Scientist: What surface of the target does this binder cover?

Colleague: A stretch of helices and loops on an Actinomycetes HTH marR-type domain-containing protein, running from a tryptophan patch across charged residues to a region rich in serine and arginine. The 94-residue minibinder lays two helices over it. All structures and outcomes here are computed predictions, not measurements.

Scientist: The target sequence is: MGAEEVTSAGSLDLMRWIVWAQRKVGEDGMRKRELSHEQGFVLGYLVRNPGAIQRDIAEVTRTSPASVSSLLRGLERRGLVERRTEPGNERSKRVHATPAARQLIAGLESEVKAVEETILAPLDESERKALHTLLTKITAELPRPSRS

The starting binder, our initial working design, is: SDFFRRFAREFMLDLFLDFLDELRMLLRDFLEDVRDRLREMGGSPSPEEAIEVVLEDFREFLEQFRRRLRRFLEDFFEIIEFFSERARRRRRRR

This is the structural model for those sequences.
Amino acid sequence: MGAEEVTSAGSLDLMRWIVWAQRKVGEDGMRKRELSHEQGFVLGYLVRNPGAIQRDIAEVTRTSPASVSSLLRGLERRGLVERRTEPGNERSKRVHATPAARQLIAGLESEVKAVEETILAPLDESERKALHTLLTKITAELPRPSRS
Amino acid sequence: SDFFRRFAREFMLDLFLDFLDELRMLLRDFLEDVRDRLREMGGSPSPEEAIEVVLEDFREFLEQFRRRLRRFLEDFFEIIEFFSERARRRRRRR
């Protein structure tokens, strides 16, 4: 009876459910850390791209320079980013994630990764390998996502 | 189906609460930025200078609010469409 409803769900519906479950963990993790979606995205970007300039941040966020400047002031107030002016170039400031920001993002990423393992826990090693093979086959036929 | 419905309701509630938290943080950042910028002006800005700072920061607040509202609505309607498609599929099978 309850199994009949689950069995009638298509594979893509099940995949969407899995994605939503994983996304909820990320959103809960950002809320615990008082990070907005854009703040979390920018901090993650800065951890991977130390010393980015504000133009780079505007491009990846698709926002105006004024909006980037406002976002960075908020993060700087919290001690999560630093801005440094290069000698001889006062208009190009490099943005660095602080150690506090790196630790905060690492904690969030660890929580997300732990939930991914929990999601896959019902599967043994052979089943996980088979799932990966099937998903690789499916994605090979799809256009690559933008901004991945 | 009752499980999917309960999960969707909980996720939609969390989405709304996250939006409210982001709005609260955005308002706090706006007020703190205005305060800090007015203090940087030496403690006695002219009324014209003070008004310009507030308007500039308020314009940025509105732009950030619009972007967050858009994201919230897009996510919210994606979930609603998912359930509507399942409801239509169930009715077609009858």

What happens with R67K, R71Q and F82Y in binder helix 2?

Colleague: Predicted binding is about the same, so the working design stays. Binder K67 keeps the salt bridge to target E38, Q71 loses it, and Y82 rests against target D13, R16 and W20 as phenylalanine does.

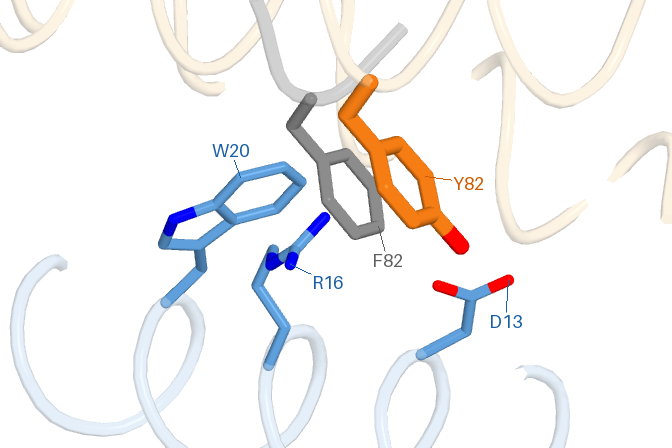
Binder F82Y beside target D13, R16 and W20, with the old side chain gray, the new orange and target residues blue. The close-ups each come from a single predicted structure, whose polar contacts are dashed; a bond that most other predictions lack is treated as absent in the text.

Scientist: And D29E, R67K and D75S?

Colleague: They are expected neither to help nor hurt, and are dropped. Binder E29 gains a salt bridge to target R77, K67 loses the one to target E38, and S75 hydrogen-bonds to target R23 instead of pairing charges.

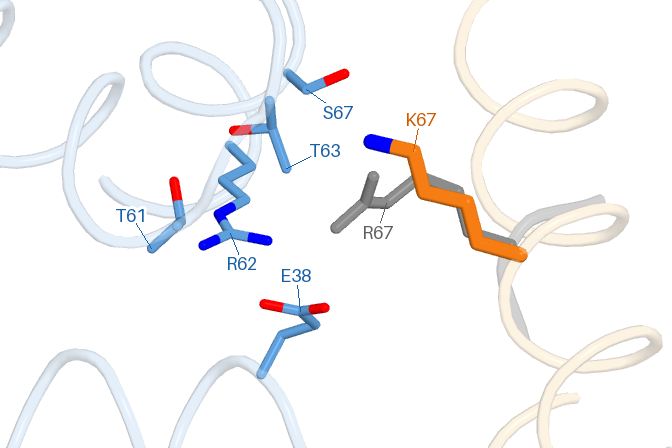
Binder R67K with target E38, R62 and T63.

Scientist: What about S1N, F7Y and D33L?

Colleague: A large predicted loss, so none is kept. The original residues contact target E5, W17 and W20, and R73 and R77, respectively. This candidate cannot be placed reliably on the target, leaving the cause unclear.

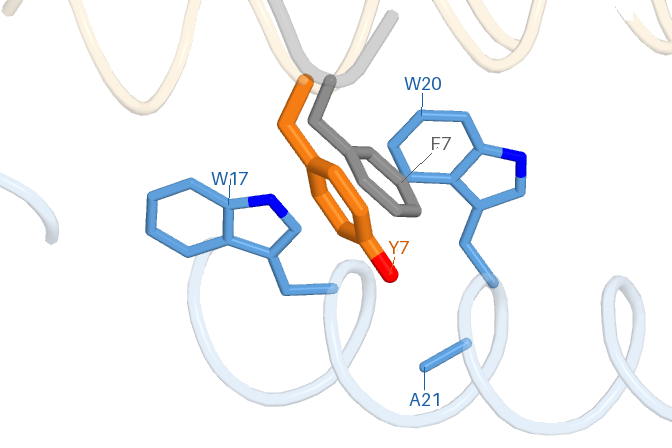
Binder F7Y with target W17, W20 and A21.

Scientist: R67H, E78K and I79A, in helix 2?

Colleague: They are predicted to destabilize the complex greatly and are discarded. Originally binder R67 pairs with target E38, while binder I79 leans on target W20 and E78 only grazes it. The new arrangement is too uncertain to interpret.

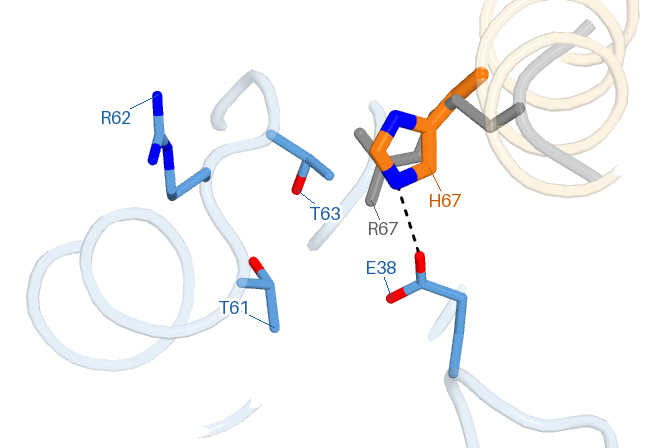
Binder R67H with target E38, R62 and T63.

Scientist: Suppose I79A comes with S1M and E60N?

Colleague: Predicted binding holds level, and the working design stays. Binder M1 loses a hydrogen bond to target E5, and N60 leaves target S67 for A66. Binder A79 still reaches target W20, so I79A alone probably doesn't explain the previous loss.

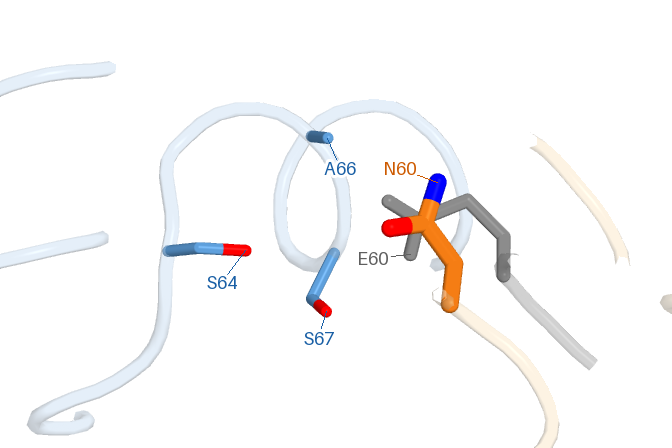
Binder E60N with target S64, A66 and S67.

Scientist: How do F4V and D14E fare in helix 1?

Colleague: Little difference is expected, and neither is kept. The smaller binder V4 loses its packing against target A9 and W17. Binder E14 keeps a salt bridge to target R31 but now only packs against K24.

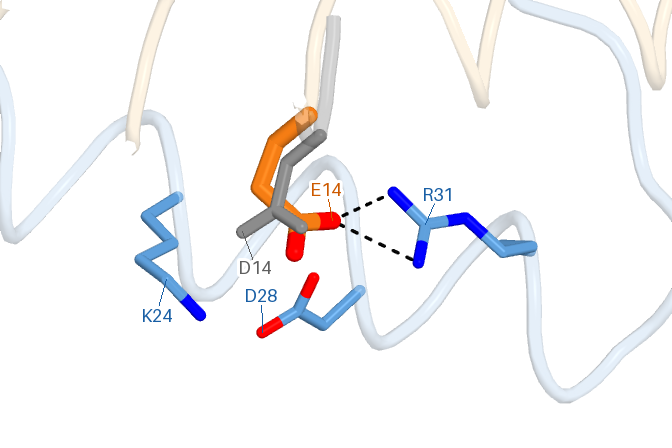
Binder D14E with target K24, D28 and R31.

Scientist: D18V, E22N and R71A?

Colleague: This candidate is expected to bind about equally and is set aside. Binder V18 lies against target E27 and R31, N22 keeps the hydrogen bond to target H37's backbone, and A71 loses touch with target H37 and E38.

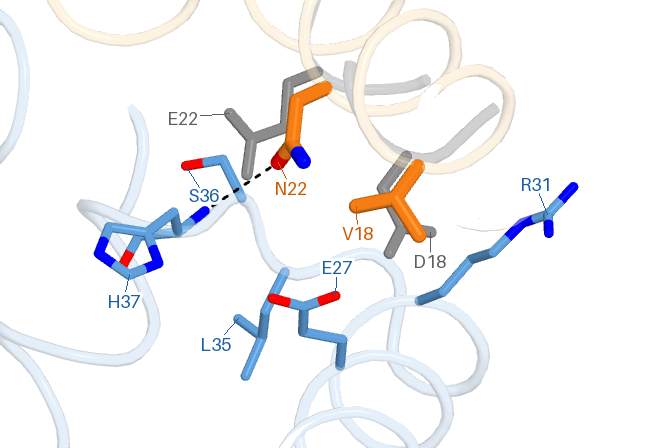
Binder E22N and D18V with target E27, R31, S36 and H37.

Scientist: What does D18S do alone?

Colleague: It is predicted to boost binding and enters the working design. In helix 1, binder D18 pairs with target R31 but sits near the negative target E27. Serine gives up that bridge and hydrogen-bonds to E27. Relieved repulsion may contribute, though valine also removes the charge, without a gain in its candidate, so the hydrogen bond may matter too.

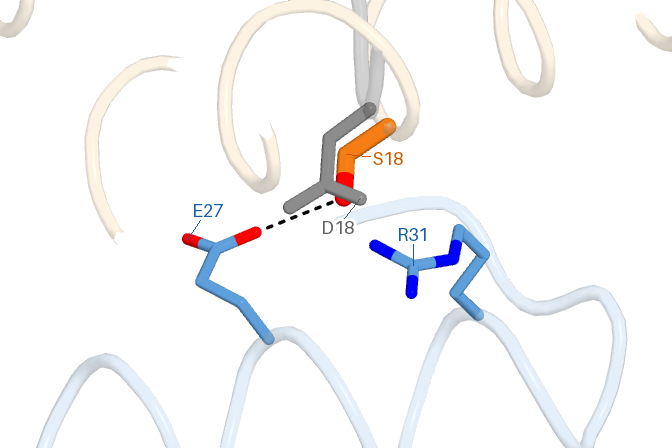
Binder D18S with target E27 and R31.

Scientist: And E10F with E60L?

Colleague: The pair is predicted to diminish binding and is dropped. Binder F10 gains packing against target K24, but L60 loses glutamate's hydrogen bonds to target S67 and touches only A66. Binder F4 also leaves target W17. Either change could be responsible.

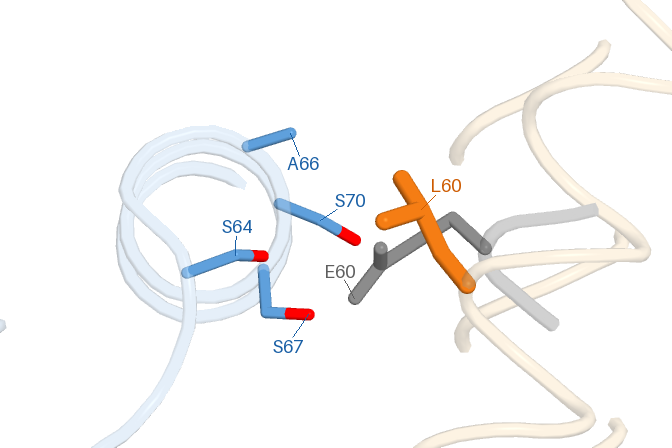
Binder E60L with target A66, S67 and S70.

Scientist: What about D36Q, Q64L and R67K?

Colleague: A predicted gain, and all three are carried forward. Binder Q36 replaces a salt bridge to target R77 with a hydrogen bond and packing. Binder L64 trades a hydrogen bond to target S67 for hydrophobic contact with target L71. Binder K67 pairs with target E38 and hydrogen-bonds along the target's T61 to T63 loop. R67K also appears in candidates without a gain, so it may need these partners or contribute little.

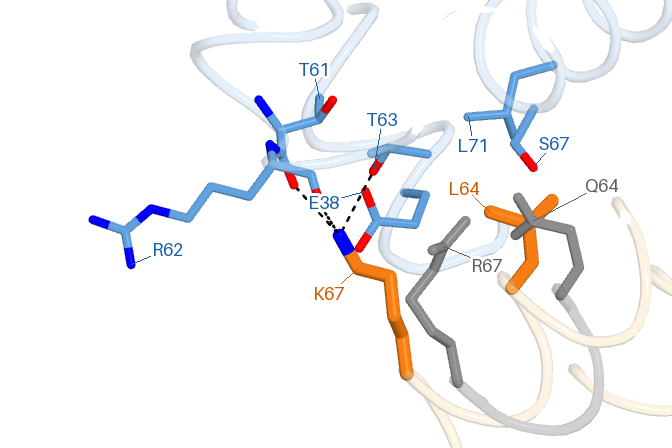
Binder R67K and Q64L with target E38, T61, R62, T63 and L71.

Scientist: F11L, K67Y and I79S?

Colleague: They are expected to hurt badly, and none is kept. Binder L11 and S79 still touch target W20, but Y67 merely lies against target E38, without lysine's salt bridge or loop hydrogen bonds. That is a plausible cause, though not isolated.

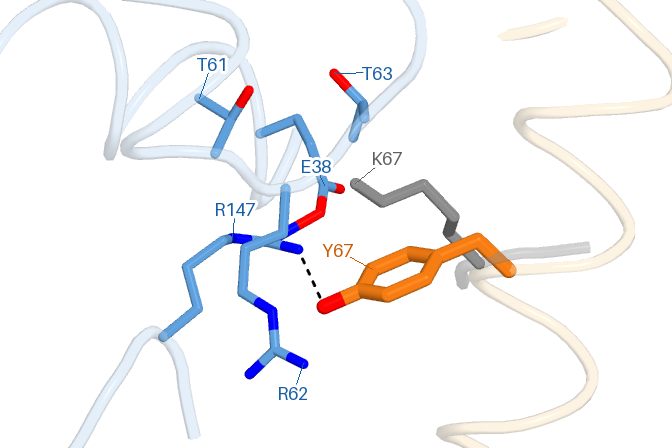
Binder K67Y with target E38, T61, R62 and T63.

Scientist: What does E22R do alone?

Colleague: It is expected to make a much weaker binder and is rejected. Binder E22, in helix 1, hydrogen-bonds to both the side chain and backbone of target H37. Arginine bonds instead to the backbone of target E27 and L35, and binder K67 loses its bridge to target E38. The longer, positive side chain probably disturbs the fit here.

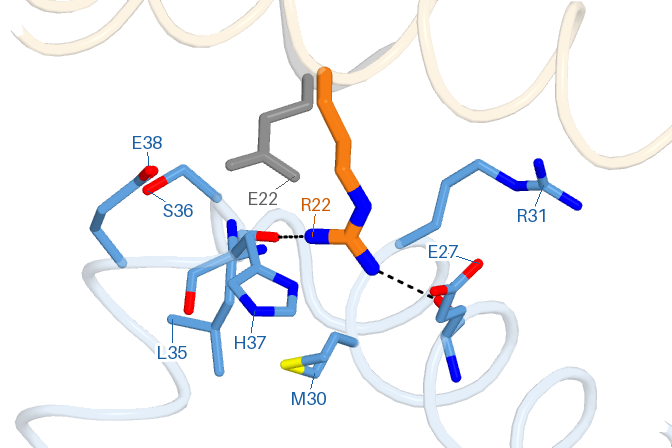
Binder E22R with target E27, L35, H37 and E38.

Scientist: How about S18Y and E63L?

Colleague: Predicted binding hardly moves, so both are dropped. Binder Y18 packs against target E27 and R31 and bonds to the backbone of L35 and H37, while binder L63 loses hydrogen bonds to target S64 and S67. The effects may cancel.

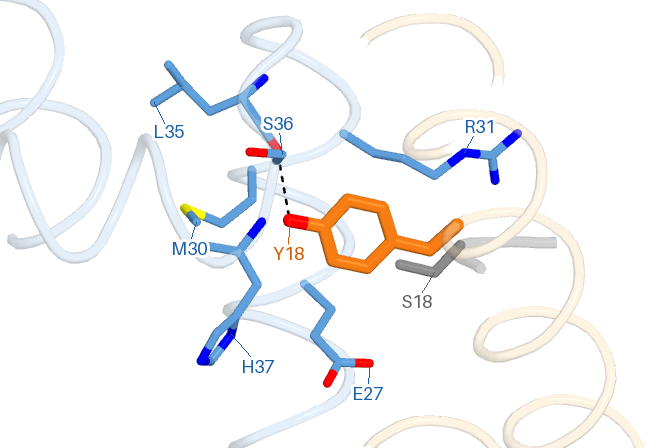
Binder S18Y with target E27, R31, L35 and H37.

Scientist: And F11E, in helix 1?

Colleague: It is expected to be neutral and isn't kept. The ring's packing against target W20 and K24 disappears, but binder L15 and D75 now meet W20, perhaps compensating.

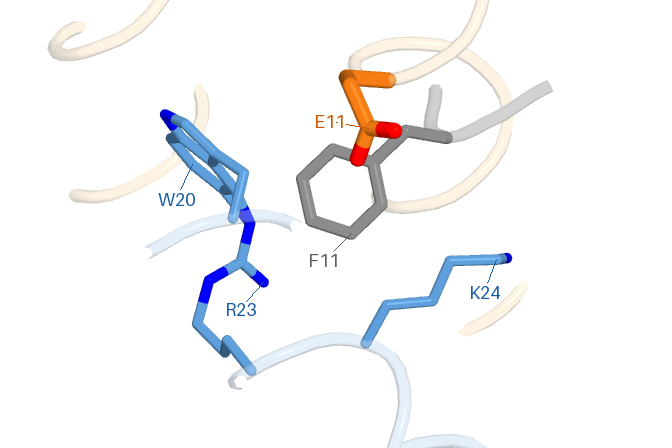
Binder F11E with target W20, R23 and K24.

Scientist: F7M with E60V?

Colleague: They are predicted to stabilize the complex and join the working design. Binder M7 keeps contact with target W17 but not W20. Binder V60 loses a salt bridge to target R73 yet still covers A66, S67 and S70. Compact valine may suit these small residues, but the contacts don't clearly explain the gain or assign it to either change.

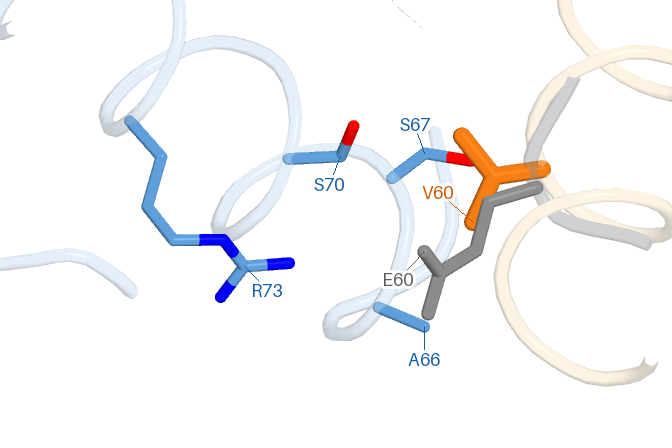
Binder E60V with target A66, S67, S70 and R73.

Scientist: What does F11E do on this working design?

Colleague: Again there is no real predicted difference, and F11 stays. Glutamate rests against target W20 as the ring does, suggesting that this position needn't be aromatic.

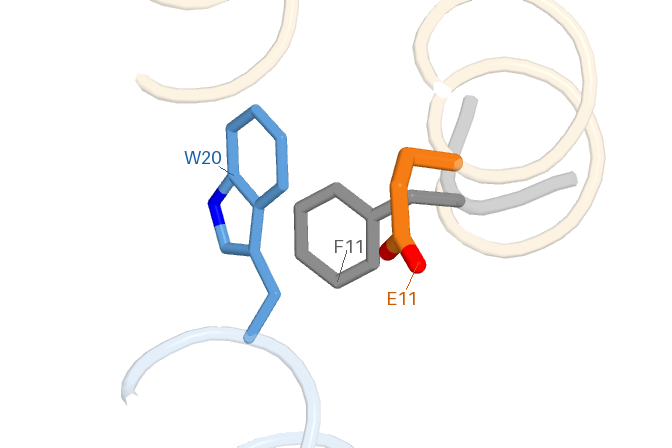
Binder F11E with target W20, the old binder laid onto the new pose.

Scientist: And D33N, V60L and L64M?

Colleague: They are predicted to diminish binding sharply and are discarded. Binder N33 still makes hydrogen bonds but loses the salt bridges to target R73 and R77. Binder L60 touches only target A66, and M64 leaves target L71 for E38. Any of these could contribute.

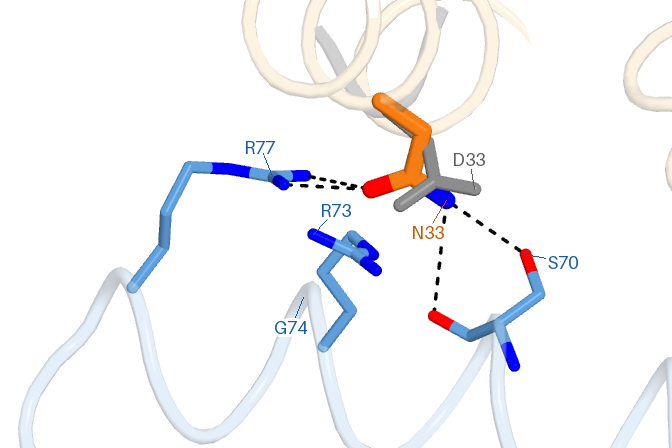
Binder D33N with target S70, R73 and R77.

Scientist: Which design comes out best overall?

Colleague: The one carrying F7M, D18S, D36Q, E60V, Q64L and R67K. It is expected to be a far stronger binder than the start, with a confidently predicted interface. Its sequence is: SDFFRRMAREFMLDLFLSFLDELRMLLRDFLEDVRQRLREMGGSPSPEEAIEVVLEDFRVFLELFRKRLRRFLEDFFEIIEFFSERARRRRRRR

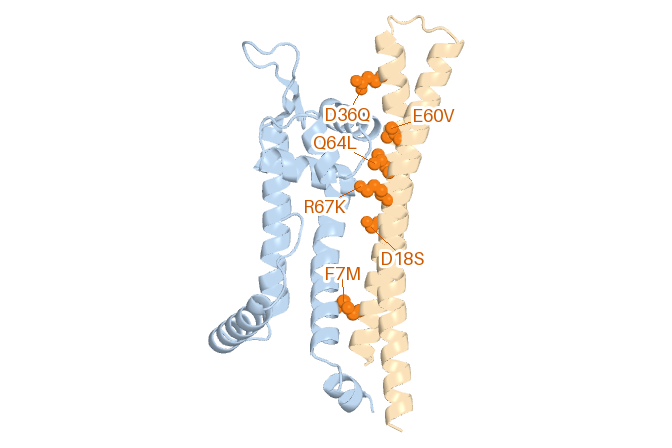
The final complex, with the target pale blue, the binder pale orange and side chains differing from the start as orange spheres.

Scientist: So what does this target want from a binder?

Colleague: On binder helix 1, the predictions favor a small, neutral hydrogen-bonding residue at 18 beside target E27, and glutamate at 22 for target H37. Single changes support both. Evidence from combined changes points to aspartate at 33 and glutamine at 36 for the target's R73 and R77 patch.

On helix 2, again from combined changes, they favor valine at 60 over target A66, S67 and S70, leucine at 64 against target L71, and lysine at 67 between target E38 and the nearby loop. Hydrophobic binder residues 4, 7, 11, 79 and 82 cover target W17 and W20, with some latitude in side chain.

The clearest thing to avoid is arginine at binder position 22. Leucine at 60, an uncharged residue at 33, and histidine or tyrosine at 67 also deserve caution: each appears only in predicted losses, though always alongside other changes.